Researcher: The target is LptC, the periplasmic protein of the LPS export ABC transporter, possibly just one domain of it: MMKKLLLLSLMLISLYGCREKEQDPTVLPPATQEGKNTGGALVNGEVWVARIEYDTRFNNYNYSNTSHRLKIFLREYNGNDHLSIYIDDEYNHIEEGSYALNNTSINRGLFAKSSSFEETYYTNSENVGTLTITKFDRNKNIASGTFEFDAVNVNGEIVHITQGRFDKKFAQ

The starting design is an 82-residue minibinder: MDRELIEEYLSYIDPFAEEGRYDGFDMEELEALMKITKSISDDETRKLAKRIIQKLVWAQITDEDPDYVLEDIAELREIARQ

A model of the two together, with the target as the first chain:
Amino acid sequence: MMKKLLLLSLMLISLYGCREKEQDPTVLPPATQEGKNTGGALVNGEVWVARIEYDTRFNNYNYSNTSHRLKIFLREYNGNDHLSIYIDDEYNHIEEGSYALNNTSINRGLFAKSSSFEETYYTNSENVGTLTITKFDRNKNIASGTFEFDAVNVNGEIVHITQGRFDKKFAQ
Amino acid sequence: MDRELIEEYLSYIDPFAEEGRYDGFDMEELEALMKITKSISDDETRKLAKRIIQKLVWAQITDEDPDYVLEDIAELREIARQ
Repeated sequence: MMKKLLLLSLMLISLYGCREKEQDPTVLPPATQEGKNTGGALVNGEVWVARIEYDTRFNNYNYSNTSHRLKIFLREYNGNDHLSIYIDDEYNHIEEGSYALNNTSINRGLFAKSSSFEETYYTNSENVGTLTITKFDRNKNIASGTFEFDAVNVNGEIVHITQGRFDKKFAQ
Repeated sequence: MDRELIEEYLSYIDPFAEEGRYDGFDMEELEALMKITKSISDDETRKLAKRIIQKLVWAQITDEDPDYVLEDIAELREIARQ
């Protein structure tokens, strides 16, 4: 009786398919441009996979008619690490292309290994990188791209972020 | 008395309070705040200064509102007035 009920339950679960958003934390998601809400990178050479989240934001700070900022937030799948990239193009629309990540308040990369600020790593004048936006579709609300950067914490420790990718669908 | 140190610390923080922005630190600003904080002689004041930095950095990385940070800043200001 119990074995037959368990087998039937497994069959019913398989019939509900396709709604799952499972991720393999050992495999980087593909660098797609479809708004799949995926992301990841190599962190010091180790695969790092982001949760599927819907929290990319787009803010205008300078004039009512222009969007100047894109913030990308990636939270680790099955972990507590966070990776964030900010760009702020003060006078222009955010568009496809490459943005330097460095020590300015305009454009930066961040990585946090815990809630302690001493384990938060920032790009600066010596630890730099690039965000490349490969798709920015305002009609479909899709932002996709690749990134890489080095970042440093207050103790001078460096993290190396390589093969970064994201494919996000955002609310306006 | 740590008054001058607190006033210098608050000069980095006041743009956040006035503009309501929590996404503005770069590494140079964080390093300056840490240097000031380490120089504060009163242990409880130093702990309060560290807590403010912690809340603002966490808000920066997560884009979450920092709980009670305005109250912590006000407490630090009150200490400087004494």

How does it sit?

Modeller: All structures and binding effects here are predictions, not experimental findings. The binder lays helices 2 and 3 across the target's strands and adjoining loops. Its Met27 and Leu30 meet target Tyr122 and Val154, its Met34 and Val57 meet target Phe117, and its Gln60 and Ile61 lie against target Leu110. From the binder's loops, Asp23 forms salt bridges with target Arg69 and Lys71, and Asp63 pairs with the same lysine.

Researcher: Does the first step, R21Q/Q60M, leave binding unchanged?

Modeller: Yes, predicted binding is about the same, so the start remains the incumbent, our best design so far. Binder position 21 no longer puts a positive charge near target Arg69, while position 60 loses its hydrogen bond to target Tyr122 and meets target Arg108 in a shifted pose. These effects may cancel.

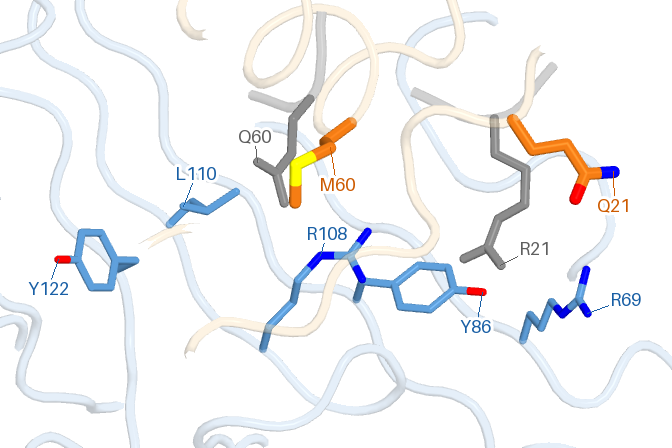
R21Q/Q60M, with old side chains gray, new ones orange, and target residues including Arg69, Arg108 and Tyr122 blue. Only one of the repeated predictions is pictured each time, with dashes for its possible hydrogen bonds; only those that persist from model to model count as bonds in the text.

Researcher: What is the expected affinity change for D63G?

Modeller: An increase, making this the incumbent. Binder Asp63 pairs with target Lys71 and rests against target Phe73; glycine only grazes that ring. Losing a salt bridge doesn't explain a gain, though glycine may relax the loop.

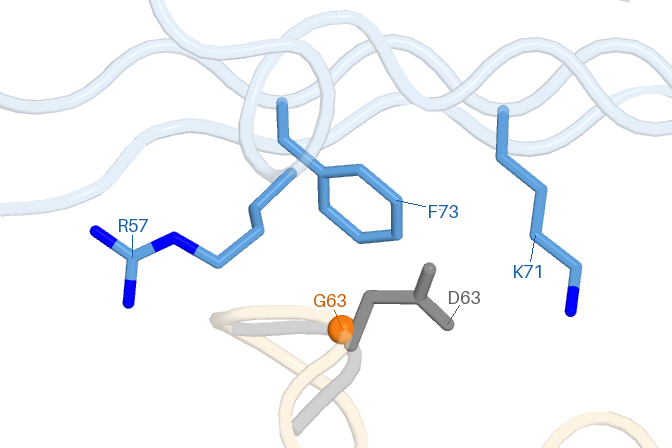
D63G beside target Arg57, Lys71 and Phe73.

Researcher: Is binding gained or reduced with L30I?

Modeller: Greatly reduced, in the prediction. Binder Leu30 reaches target Tyr122 and Val154, whereas isoleucine finds no lasting contact, and binder Gln60 also stops leaning on that tyrosine. Branching next to the backbone may fit this helical position poorly.

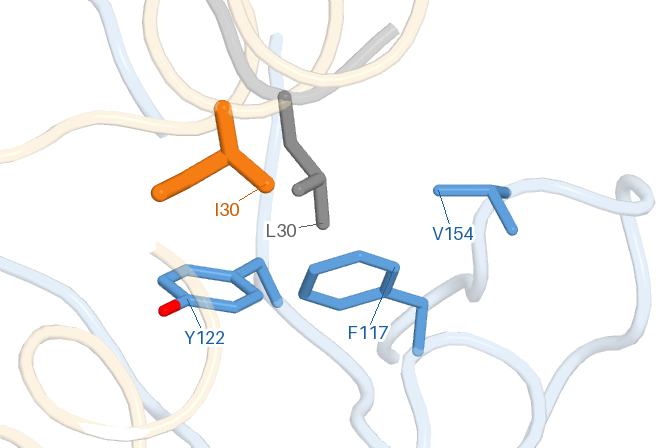
L30I beside target Phe117, Tyr122 and Val154.

Researcher: Does E64D lose or gain affinity relative to the incumbent?

Modeller: Neither, as modelled, so it isn't kept. Either acid in this binder loop only brushes target Phe58. Binder Gln54 gains hydrogen bonds to the target backbone at Ser115 and Phe117, without evident benefit.

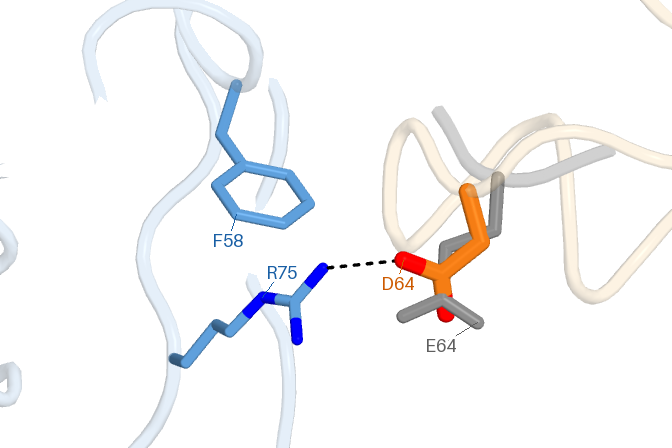
E64D beside target Phe58 and Arg75.

Researcher: Does E28D/Q60R leave binding unchanged?

Modeller: No, predicted binding falls sharply, and the variant cannot be placed reliably. In the incumbent, binder Glu28 hardly reaches target Asn103, while binder Gln60 engages target Tyr86, Leu110 and Tyr122. A bulky cation might disrupt that site, but the substitutions aren't separated.

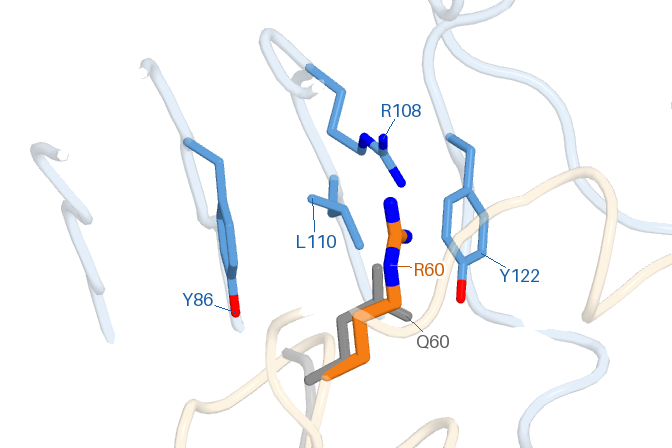
Q60R laid onto the earlier design's pose, beside target Tyr86, Arg108, Leu110 and Tyr122.

Researcher: What affinity change is expected for Q60D?

Modeller: A large decrease. Binder position 60 loses its hydrogen bonds to target Tyr86 and Tyr122, and only skims target Phe73 and Leu110. Since methionine is tolerated alongside R21Q, the site probably prefers a long, uncharged side chain.

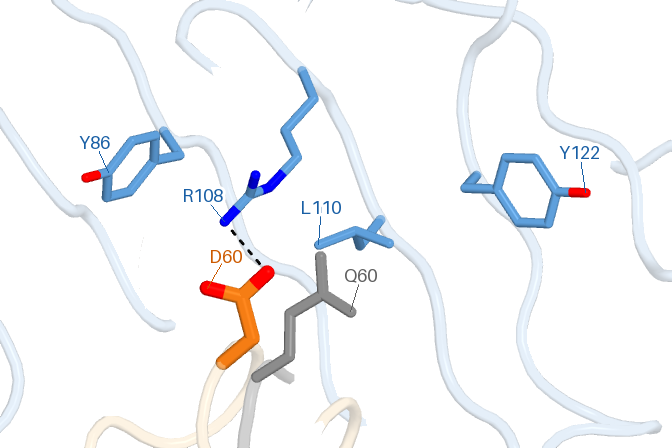
Q60D beside target Tyr86, Arg108, Leu110 and Tyr122.

Researcher: Is binding gained or reduced with L30M/Q54E?

Modeller: Gained, by prediction, and both join D63G in the incumbent. Binder position 30 trades target Tyr122 and Val154 for Phe117, while binder position 54 leaves that ring and just grazes target Ser115. Binder Asp23 adds a hydrogen bond to target Tyr86. Flexible methionine plausibly suits the aromatic surface, but neither substitution can take sole credit.

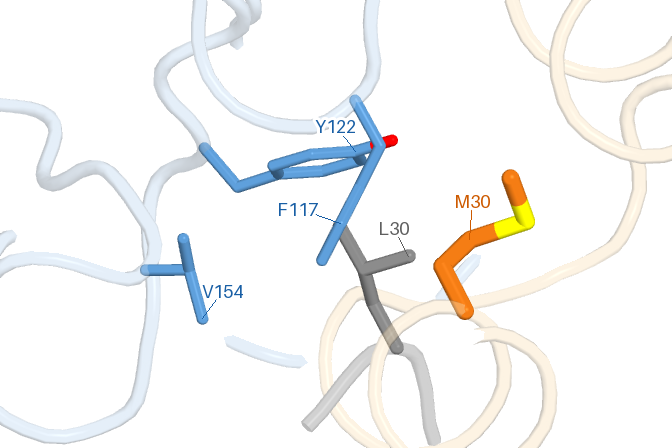
L30M beside target Phe117, Tyr122 and Val154.

Researcher: Tell me whether E31A loses or gains affinity.

Modeller: Neither is predicted, and the incumbent stays. Binder Glu31 touches target Phe117 and Val154; alanine keeps only the former, suggesting that the valine contact adds little.

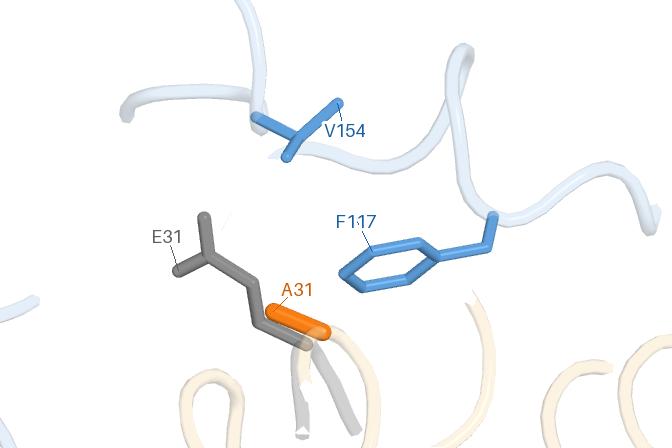
E31A beside target Phe117 and Val154.

Researcher: Does T62D/E64L leave binding unchanged?

Modeller: No, computed binding drops steeply, with no dependable arrangement of the complex. Beforehand, binder Thr62 lightly touches target Arg57, Phe73 and His82, and binder Glu64 lies against that arginine. Moving the negative charge may upset this edge, though the cause is unresolved.

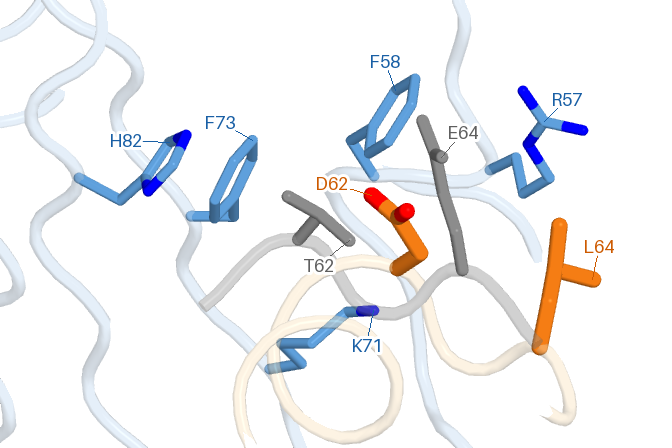
T62D/E64L beside target Arg57, Phe58, Lys71, Phe73 and His82.

Researcher: What is the expected affinity change for G24D/I61M?

Modeller: An increase, and both are carried forward. Binder Asp24 keeps glycine's backbone hydrogen bond to target Ser105 and adds a salt bridge to target Arg69. Binder Met61 retains target His82 and Ala112 and extends to Ser114 and Ser115. Charge pairing, longer reach or both could be responsible.

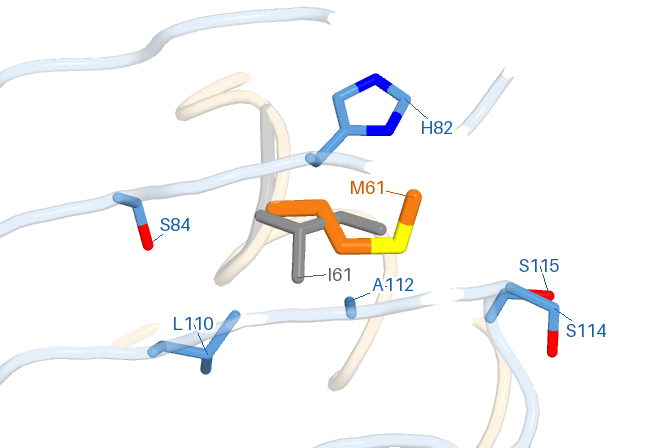
I61M beside target His82, Ala112, Ser114 and Ser115.

Researcher: Is binding gained or reduced with M27W?

Modeller: Reduced, as modelled. Tryptophan keeps methionine's contacts with target Tyr122, Val152 and Asn153, and adds Asn124 and Val154. However, the pose moves, separating binder Asp23 from target Tyr86 and binder Met30 from target Phe117. Accommodating the large ring seems to cost more than it brings.

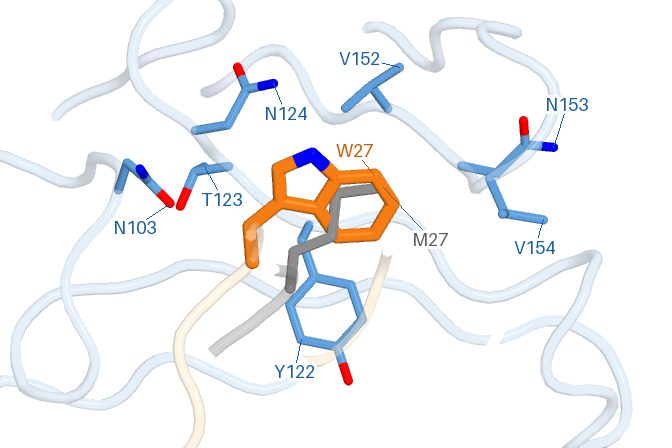
M27W beside target Tyr122, Asn124, Val152, Asn153 and Val154.

Researcher: Does D23N/D26N lose or gain affinity against the incumbent?

Modeller: It loses a great deal of predicted affinity. Binder Asn23 keeps the backbone hydrogen bond to target Arg108 but gives up the salt bridge to target Lys71 and the hydrogen bond to target Tyr86. Binder position 26 leaves target Ser105, and the binder shifts. This basic patch probably favors an acidic loop, although the two acids' shares are unknown.

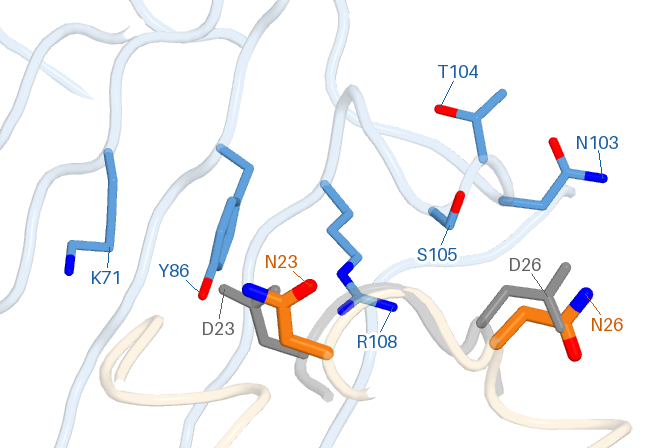
D23N/D26N beside target Lys71, Tyr86, Ser105 and Arg108.

Researcher: Does M30Y/V57A leave binding unchanged?

Modeller: No, it is predicted to be far weaker, and no trustworthy pose emerges. Binder Met30 and Val57 both contact target Phe117 in the incumbent. Tyrosine might crowd that ring, or alanine might leave a gap beside it.

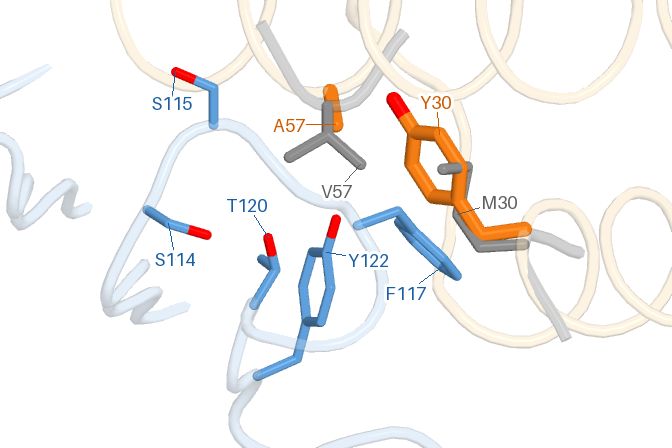
M30Y/V57A beside target Ser115, Phe117, Thr120 and Tyr122.

Researcher: What affinity change is expected for W58T/Q60V?

Modeller: A large decrease. Binder position 58, on helix 3, only skims target Ser115 with either side chain. Binder Val60 gives up glutamine's hold on target Leu110 and Tyr122 and settles against Tyr86. The pose slides, and binder Asp23 loses target Tyr86 and Arg108. Valine may be too short here, as aspartate seems to be, though removing the tryptophan could also matter.

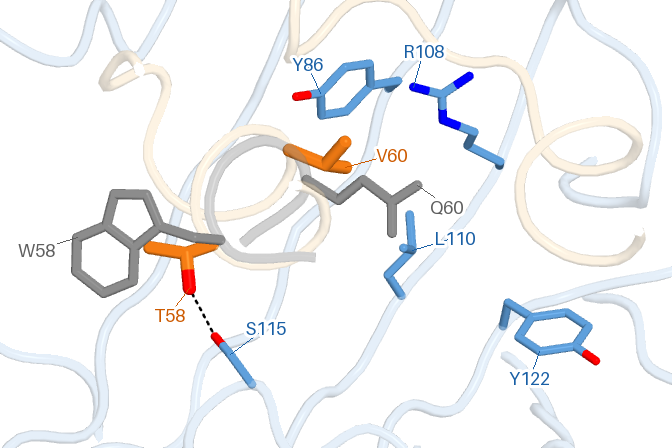
W58T/Q60V beside target Tyr86, Leu110, Ser115 and Tyr122.

Researcher: Is binding gained or reduced with V57L?

Modeller: Sharply reduced, as computed. At this helix 3 position, leucine keeps valine's contacts with target Ser115, Phe117 and Thr120 and even adds Ser116, so the contacts don't explain it. Perhaps the space fits valine too closely for anything larger.

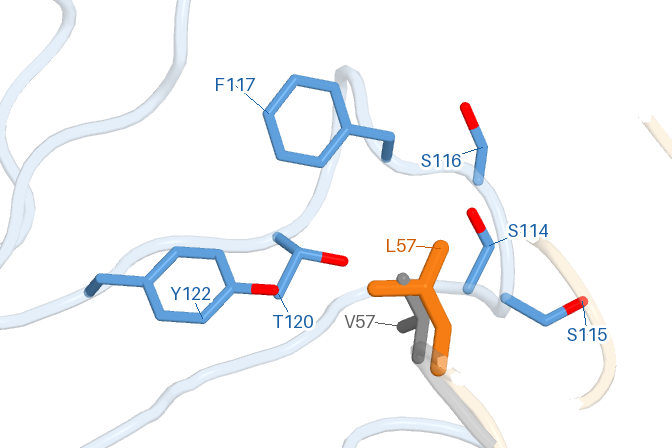
V57L beside target Ser115, Ser116, Phe117 and Thr120.

Researcher: Does E31M/M61L lose or gain affinity relative to the incumbent?

Modeller: It loses heavily in predicted affinity, so neither substitution is kept. Binder position 31 still touches target Phe117 and Val154. Binder Leu61 retains target His82 and Ala112 but exchanges Ser114 and Ser115 for Leu110 and a backbone hydrogen bond to Ser84. Meanwhile, binder Asp23 loses its bonds to target Lys71 and Tyr86, and binder Asp24 its bond to target Ser105. Loosening that loop may account for the loss, and either substitution could cause it.

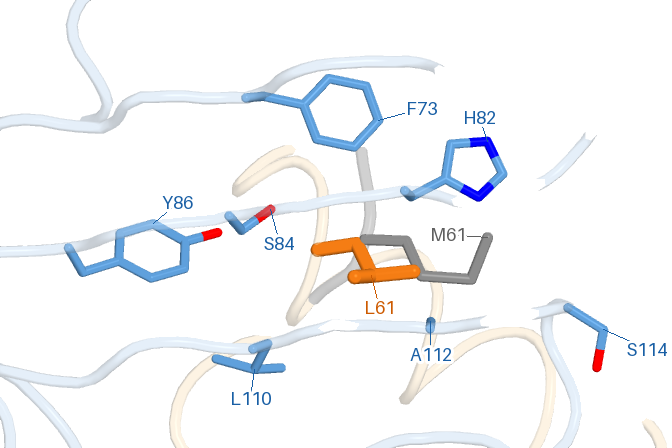
M61L beside target His82, Ser84, Leu110, Ala112 and Ser114.

Researcher: Which design is best overall?

Modeller: The one carrying G24D/L30M/Q54E/I61M/D63G, which is predicted to bind far better than the start and has a confidently modelled interface. Its sequence is: MDRELIEEYLSYIDPFAEEGRYDDFDMEEMEALMKITKSISDDETRKLAKRIIEKLVWAQMTGEDPDYVLEDIAELREIARQ

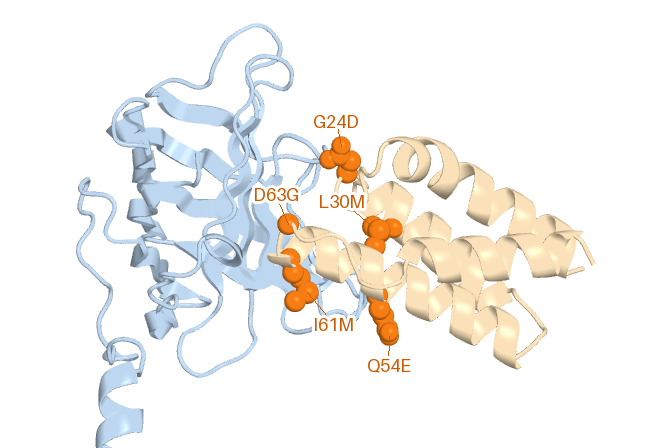
The whole final complex, with the target pale blue, the binder pale orange, and side chains that differ from the start as orange spheres.

Researcher: What does this target want from a binder?

Modeller: The predictions favor an acidic binder loop against the target's basic patch, with binder Asp23 engaging target Lys71 and Tyr86, and binder Asp24 pairing with target Arg69. On helix 2, they favor flexible hydrophobic side chains: Met27 against target Tyr122 and Val152, and Met30 and Met34 against target Phe117. On helix 3, they favor compact Val57 beside that same ring, long, uncharged Gln60 reaching target Leu110 and Tyr122, and Met61 across target His82 and Ala112. Glycine is preferred to aspartate at binder position 63, while position 31 tolerates alanine and position 64 aspartate.

They argue against tryptophan at binder position 27, isoleucine at 30, leucine at 57 and aspartate at 60. Less certainly, because the substitutions come in pairs, they also disfavor neutralizing Asp23 and Asp26, putting arginine or valine at 60, and the combinations M30Y/V57A, T62D/E64L and E31M/M61L.